Scientist: How does a small helical binder grip a surface of strands and loops where aromatic rings sit among charged side chains? It has to cover the greasy patches while giving buried polar groups a partner to replace water.

Colleague: That is the problem at this site on the single-stranded DNA-binding protein from Granulicatella sp. zg-ZJ. The structures, and every verdict on whether a mutation helps, hurts or changes nothing, are computed rather than measured.

Scientist: The target sequence is: MNCVNITGYLTKELSLKILENGTKVLNIRLANNQSKKNTSGEYEVCFFNMVAYNQIAENMCQHLKKGDRIGVTGKLISEQYRDKENRECEITKITIQHVDYLM

The starting minibinder is: GSESALEALFGGLDPEAEARAARQMQVFERVIQELNRGQPLSDAAFARFKEYQHEFLKQIPDDASEAEVERKFRAFLARKEQ

The two are predicted to dock like this:
């Protein structure tokens, strides 16, 4: 079982990327406000990196802006990449499967 | 570290500024929910309040306190709903 359900706020404008093969890709960063405060009296905020493809990505770009709240259903993925020093690295993302547009 | 890949995707990261923005955005949700007495929004009201939120967000400084955001947003909504 690999399923995540997360709500949060878009903190950056959305930028749709179109790959050479025509695949539409949207990478977002979602800020999830925790319900409890830290020792400084501020709400804790977690950040999740997510990716959407094709129709989901296009629909998100058409309906969402910085500041909007969404609910995401998706799954965790690990992506491999090489850094500037050609070392193998890993980043965890959430692949978006469904979006709820929230207030 | 792995932040270099994220910086390429998002044009640089400032987690403290992002967290402040997220806390400000939560104020909008709370204020709208209070004005609507905790009831679900109709589709028309949802669209209207989203437009107000987007318009207001262009006016507020990124470093504004939650109290300042709340005060100004309530005043903004009062003018729009006259």
């Amino acid at each position: 079982m690999n399923c995540v359900n997360i709500t949060g706020y878009l903190t950056k404008e959305l930028s749709l990327k179109i790959l050479e093969n025509g695949t539409k890709v949207l990478n977002i960063r979602l800020a999830n406000n925790q319900s409890k405060k830290n020792t400084s009296g501020e709400y804790e905020v977690c950040f999740f990196n997510m990716v959407a493809y094709n129709q989901i990505a296009e629909n998100m770009c058409q309906h969402l802006k910085k500041g909007d709240r969404i609910g995401v259903t998706g799954k965790l993925i690990s992506e491999q990449y090489r850094d500037k020093e050609n070392r193998e690295c890993e980043i965890t993302k959430i692949t978006i499967q469904h979006v709820d547009y929230l207030m | 570290g792995s932040e270099s890949a994220l910086e390429a995707l998002f044009g640089g990261l400032d987690p403290e500024a992002e967290a402040r923005a997220a806390r400000q955005m939560q104020v909008f949700e709370r204020v709208i929910q209070e004005l609507n007495r905790g009831q679900p929004l109709s589709d028309a009201a949802f669209a209207r309040f989203k437009e107000y939120q987007h318009e207001f967000l262009k006016q507020i400084p990124d470093d504004a306190s939650e109290a300042e955001v709340e005060r100004k947003f309530r005043a903004f909504l009062a003018r729009k709903e006259q």

Each design is compared with the template, the best so far. What happens with binder Gln26 to Ala? This helix 2 glutamine lies against target Tyr9 and hydrogen-bonds to Asn33.

Colleague: It ranks lower, with no reliable binding pose. Alanine cannot make that side-chain hydrogen bond, which the starting interface may need.

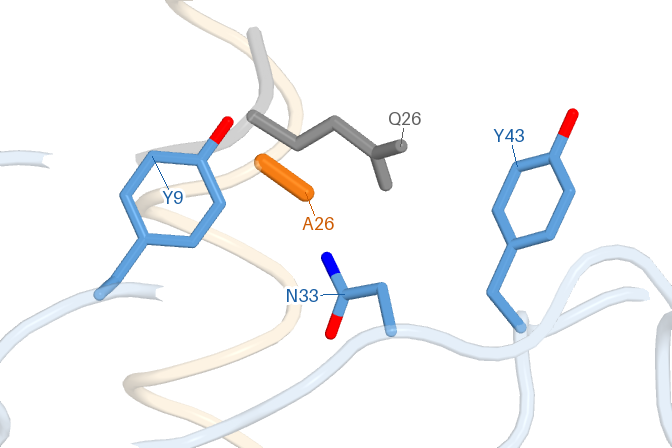
Gln26 to Ala near target Tyr9, Asn33 and Tyr43, with the old side chain gray, the new one orange and target residues blue. The close-ups each come from a single predicted structure, whose polar contacts are dashed; the text counts only contacts that most of the models share.

Scientist: Take Gly1 to Ile, Arg23 to Phe and His54 to Trp. Gly1 grazes target Tyr81, Arg23 meets target Glu42, Val45 and the Tyr43 backbone, and His54 touches target Lys65 and hydrogen-bonds to Asp68.

Colleague: The design is predicted to bind worse, and its placement is uncertain. Bulky rings may suit those polar surroundings poorly, though no single mutation can be blamed.

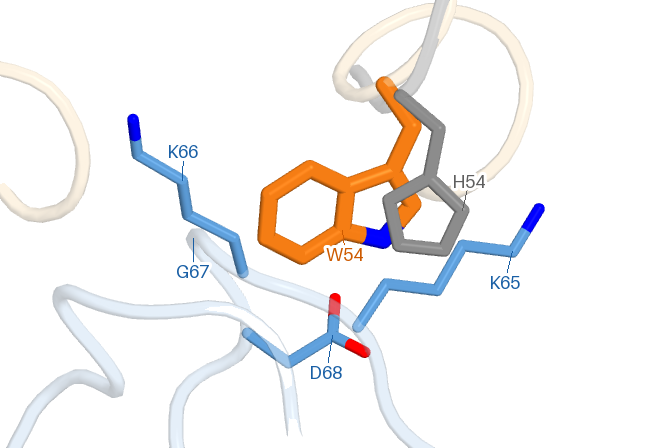
His54 to Trp, overlaid on the earlier pose, near target Lys65 and Asp68.

Scientist: And Leu9 to Ile, in helix 1, where the leucine rests on target Asn27?

Colleague: That ranks lower, without a dependable pose. Isoleucine branches close to the backbone, which may disturb the helix or its fit.

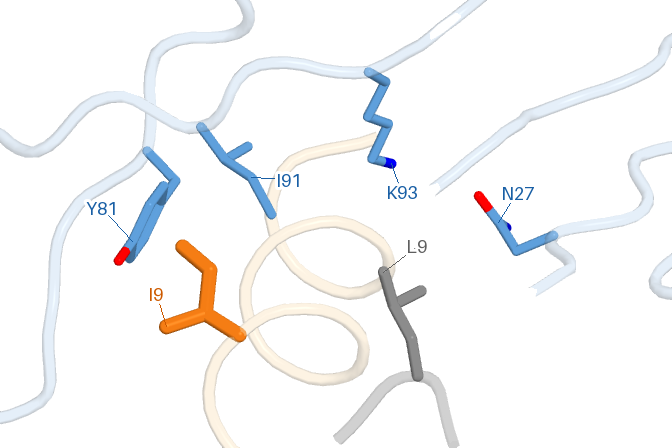
Leu9 to Ile, overlaid on the earlier pose, near target Asn27 and Ile91.

Scientist: What about Ala22 to Tyr with Phe49 to Leu? Ala22 touches target Val45 and makes a backbone hydrogen bond to Asn33, while Phe49 contacts target Met103.

Colleague: Predicted binding is worse, and the docking is unresolved. Tyrosine may be too large for so close an approach, but losing the Phe49 ring could also matter.

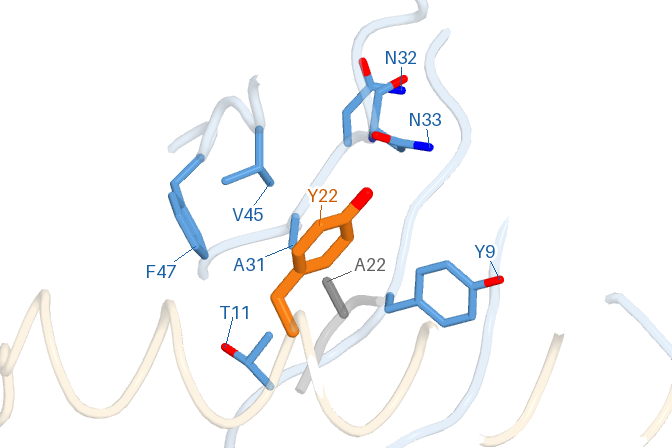
Ala22 to Tyr near target Asn33 and Val45.

Scientist: Consider Glu29 to Asp. The glutamate hydrogen-bonds to target Tyr9 and forms a salt bridge with Arg69.

Colleague: It ranks about level, so the template stays. Asp29 keeps the Tyr9 bond and packs against that residue but loses Arg69, suggesting that the salt bridge is dispensable.

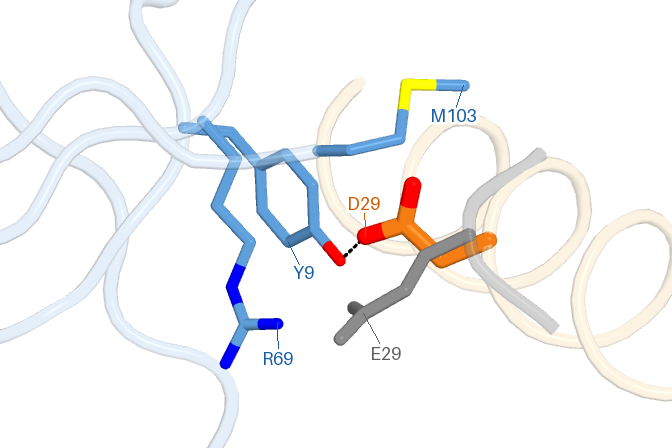
Glu29 to Asp near target Tyr9 and Arg69.

Scientist: Suppose Glu29 to Asp comes with Met25 to Phe, where the methionine covers target Tyr9 and Gly67?

Colleague: This pair ranks higher and becomes the template. Phe25 keeps both contacts and adds target Lys66, while Asp29 holds Tyr9. Since Asp29 alone is neutral, the gain probably comes from the ring, whose flat face suits a patch of tyrosine and exposed backbone.

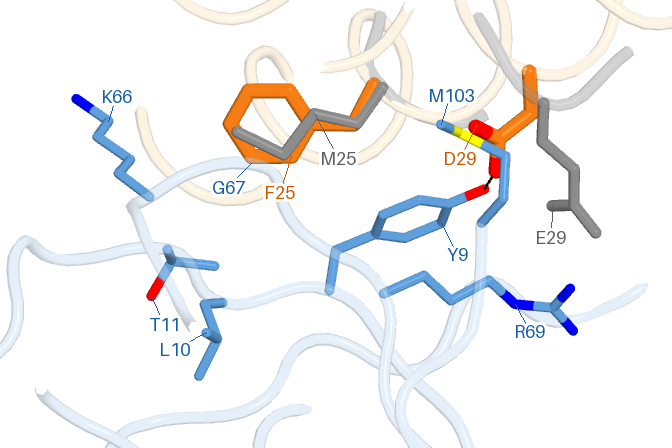
Met25 to Phe and Glu29 to Asp near target Tyr9, Lys66 and Gly67.

Scientist: How do Phe10 to Trp, Leu13 to Arg and Glu18 to Tyr fare? All the old residues touch target Arg29, Glu18 through a salt bridge. Phe10 also meets target Lys12, Asn27 and Ile28, and Glu18 meets target Thr11 and Phe47.

Colleague: They rank far lower, and no trustworthy pose emerges. Removing an acid and adding a positive charge beside target Arg29 is a plausible cause, as is tryptophan's bulk.

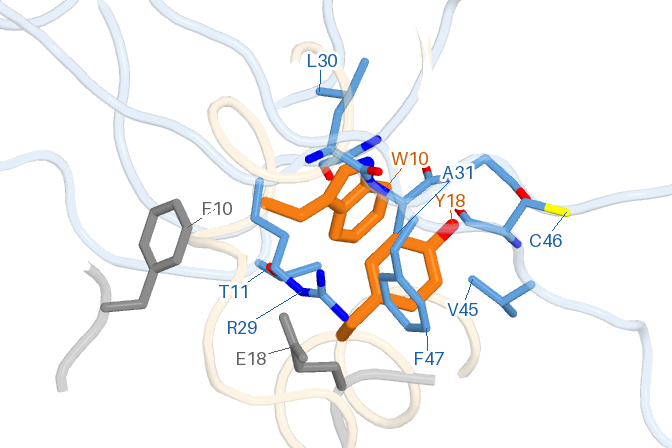
Phe10 to Trp and Glu18 to Tyr, overlaid on the earlier pose, near target Thr11, Arg29 and Phe47.

Scientist: Now Leu13 to Phe, Lys50 to Arg and Leu57 to Ile. Leu13 rests on target Arg29, Lys50 pairs with target Asp68 and touches Met103, and Leu57 skims target Lys66 and Gly67.

Colleague: The design is predicted to bind better and is the new template. Phe13 reaches target Phe47 as well as Arg29, Arg50 preserves the lysine's contacts, and Ile57 settles against target Lys66. Added nonpolar packing may explain it, but the credit cannot be divided.

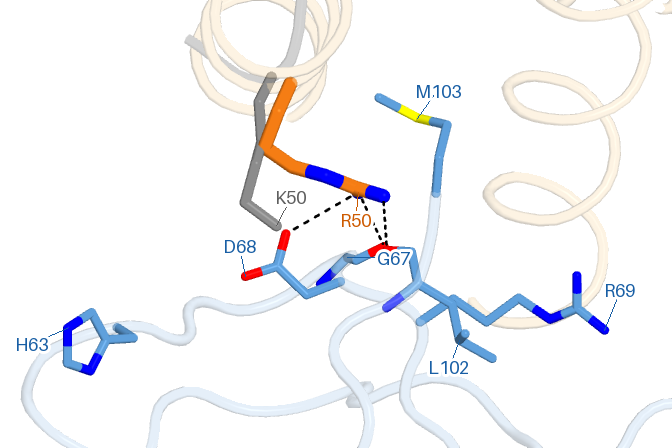
Lys50 to Arg near target Asp68 and Met103.

Scientist: What of Phe13 to Met, Arg23 to Glu and Phe25 to Trp? Phe13 lies on target Arg29 and Phe47, Arg23 has a salt bridge to target Glu42, and Phe25 spans target Tyr9, Thr11, Lys66 and Gly67.

Colleague: Predicted binding is far worse, with no convincing pose. Glu23 would face another acid, and the other mutations may spoil the fit of the rings.

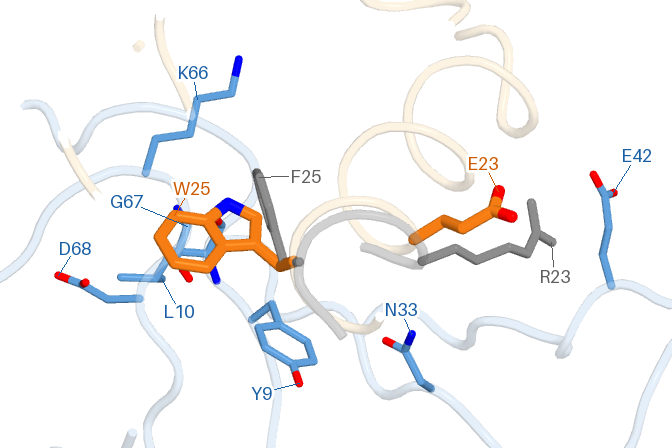
Phe25 to Trp and Arg23 to Glu, overlaid on the earlier pose, near target Tyr9, Glu42 and Lys66.

Scientist: And Arg50 to Phe alone? The arginine, in helix 3, pairs with target Asp68 and leans on Met103.

Colleague: It ranks far lower, and its position on the target is unclear. Lysine and arginine can both form that salt bridge and phenylalanine cannot, so positive charge seems important here.

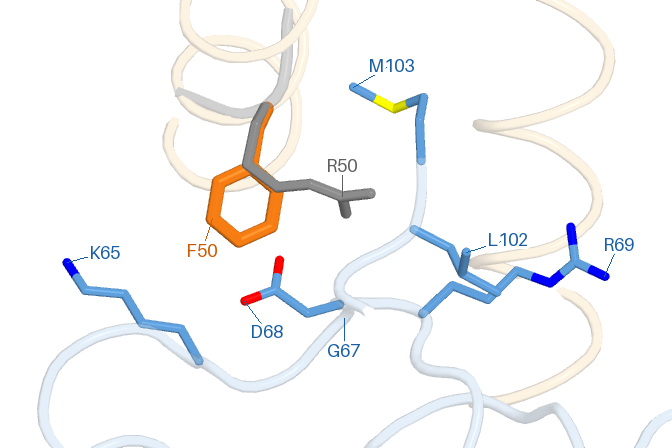
Arg50 to Phe, overlaid on the earlier pose, near target Asp68 and Met103.

Scientist: Take Leu6 to Arg, Glu7 to Asp and Ala22 to Val. Leu6 contacts target Tyr81, Glu7 brushes target Lys17, and Ala22 sits against target Asn33 and Val45.

Colleague: The combination ranks lower. Asp7 gains a salt bridge to target Lys17, but Arg6 hardly reaches Tyr81. Val22 trades Asn33 and Val45 for target Tyr9, and neighboring Arg23 loses target Val45 and Tyr43. Extra bulk at position 22 may be prying helix 2 away.

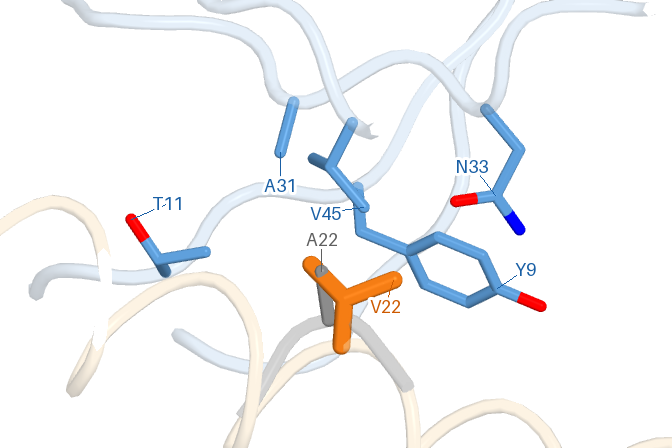
Ala22 to Val near target Tyr9, Asn33 and Val45.

Scientist: What about Leu6 to Phe, Leu9 to Met and Phe46 to Tyr? Leu6 touches target Tyr81, Leu9 now meets target Arg29, Asn49, Ile91 and Lys93, and Phe46 covers target Leu102 and Met103.

Colleague: The ranking barely moves, and the template is kept. Phe6 and Met9 make no lasting target contact, and Tyr46 retains only Met103. Those helix 1 contacts appear to contribute little in this template.

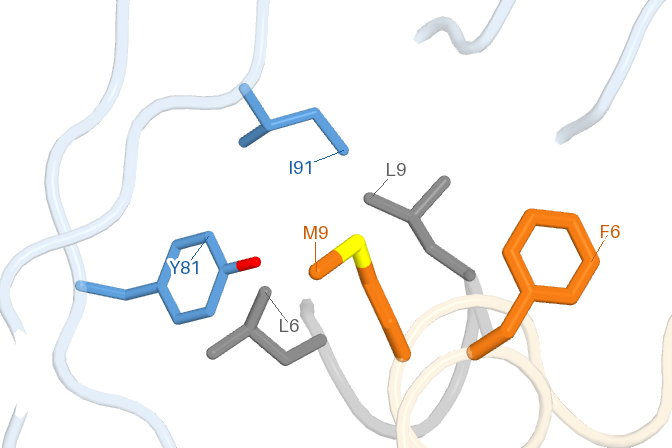
Leu9 to Met and Leu6 to Phe near target Tyr81 and Ile91, with the old binder overlaid on the new pose.

Scientist: Consider Ser4 to Arg, Glu18 to Asp and Gln53 to Leu. Ser4 touches target Lys17, Glu18 bonds to target Thr11 and Arg29, and Gln53 grazes target Gly67 and Met103.

Colleague: That design is predicted to bind worse, and the binder shifts. Asp18 keeps target Arg29 and Phe47 but loses Thr11, Arg4 has no stable partner, and Leu53 only skims Gly67. The shorter acid may be unable to reach both bonding partners, though it is not tested alone.

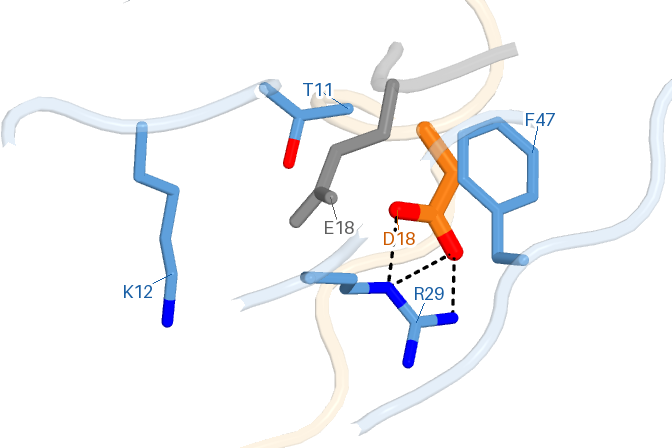
Glu18 to Asp near target Thr11, Arg29 and Phe47.

Scientist: And Gln53 to Lys, at that same light contact with target Gly67 and Met103?

Colleague: It ranks far higher and takes over as the template. Lys53 hydrogen-bonds to the backbone of both residues, and binder Asp29 and Ile32 gain contact with Met103. A long side chain ending in a charged amine probably suits those backbone oxygens.

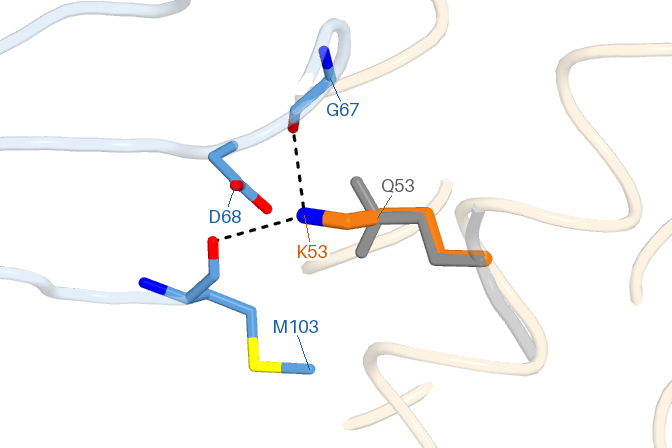
Gln53 to Lys near target Gly67, Asp68 and Met103.

Scientist: How about Phe13 to Leu, Arg50 to Tyr and Lys53 to Glu? Phe13 covers target Arg29 and Phe47, Arg50 bonds to target Asp68 and the His63 backbone, and Lys53 has those backbone bonds.

Colleague: The result is predicted to bind far worse and lacks a credible pose. Both positive charges near target Asp68 are gone and an acid arrives, which likely hurts, although Leu13 may contribute.

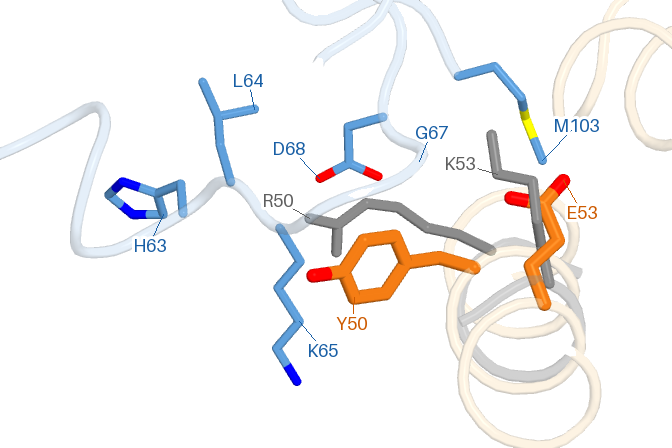
Arg50 to Tyr and Lys53 to Glu, overlaid on the earlier pose, near target His63, Gly67 and Asp68.

Scientist: Suppose Gln26 to Ala is paired with Ala5 to Leu? Gln26 still meets target Tyr9 and Asn33, while Ala5 has no persistent contact.

Colleague: Predicted binding is about unchanged, so neither is kept. Ala26 holds target Tyr9 but loses Asn33, and Leu5 reaches target Tyr81. That contact, or the template's other gains, may cushion the loss.

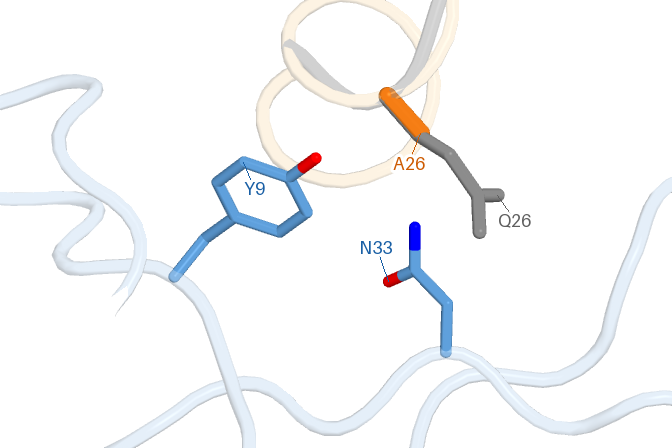
Gln26 to Ala near target Tyr9 and Asn33.

Scientist: What about Ser4 to Glu, Gln33 to His and Lys72 to Leu? None of those binder residues steadily touches the target here.

Colleague: The design ranks higher and becomes the template. The new residues make no steady contact either, while Arg50 and Lys53 let go of target Met103. The contacts do not explain the gain.

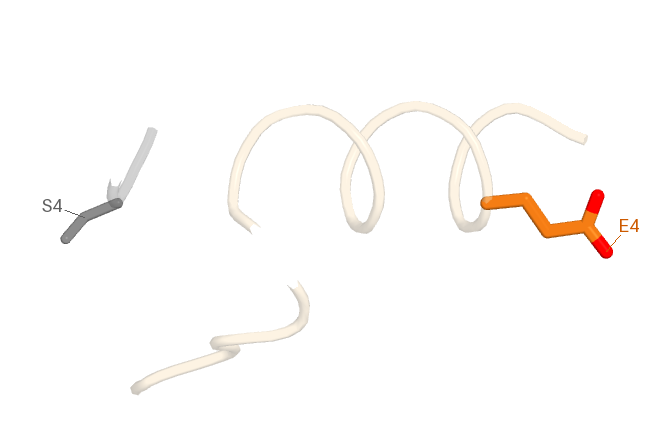
Ser4 to Glu, with the old binder overlaid on the new pose and no target residue near enough to draw.

Scientist: And Ala5 to Leu with Gln26 to Ala on this template, plus Asp62 to Glu? Of these, only Gln26 has regular partners, target Tyr9 and Asn33.

Colleague: It ranks lower. Leu5 packs against target Tyr81 and Ile91, Glu62 stays clear, and Ala26 again loses target Asn33. That hydrogen bond seems useful, though its worth varies with context.

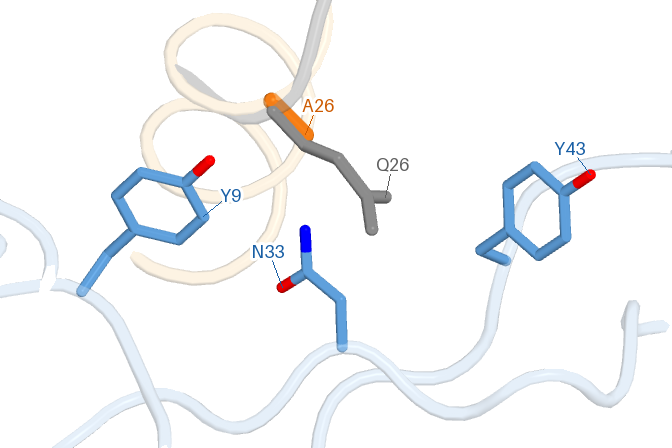
Gln26 to Ala near target Tyr9, Asn33 and Tyr43.

Scientist: What happens with Ser2 to Leu and Pro15 to Ala? Ser2 has no consistent contact, and Pro15 brushes target Phe47.

Colleague: The design ranks about the same, leaving the template in place. Leu2 finds target Tyr81 and Ala15 still brushes Phe47, but binder Glu18 loses its salt bridge to target Arg29. These effects may be small or may cancel.

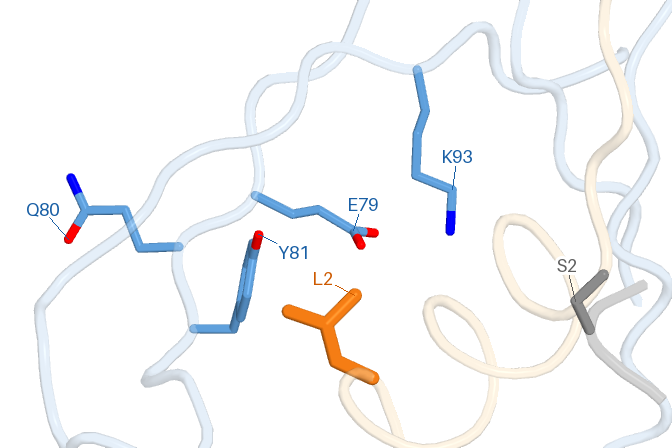
Ser2 to Leu near target Tyr81, with the old binder overlaid on the new pose.

Scientist: Which design is best overall?

Colleague: The one carrying Glu4, Phe13, Phe25, Asp29, His33, Arg50, Lys53, Ile57 and Leu72. It is predicted to bind far better than the start, with a confidently modelled interface: GSEEALEALFGGFDPEAEARAARQFQVFDRVIHELNRGQPLSDAAFARFREYKHEFIKQIPDDASEAEVERLFRAFLARKEQ

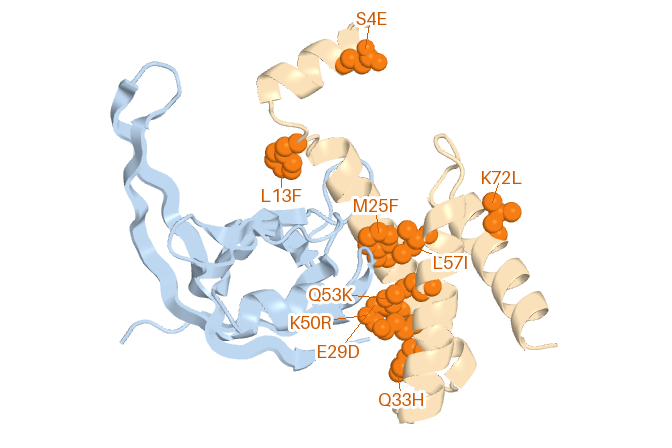
The final complex, with the target pale blue, the binder pale orange and side chains that differ from the start as orange spheres.

Scientist: So what does this target want from a binder?

Colleague: The predictions favor an interface carried by helices 2 and 3. The clearest preferences are a positive side chain at binder position 50 for target Asp68, Lys53 for the backbone around target Gly67, and Phe25 over target Tyr9. Position 29 accepts either acid as a partner for that tyrosine.

With less certainty, they favor Phe13 and Glu18 around target Arg29 and Phe47, a small Ala22 against target Val45, Arg23 by target Glu42, and Gln26 for target Asn33. They argue against bulk at position 22, acids facing target Glu42 or Asp68, and aromatic rings replacing charged anchors. Adding helix 1 contacts with target Tyr81 shows no clear predicted benefit.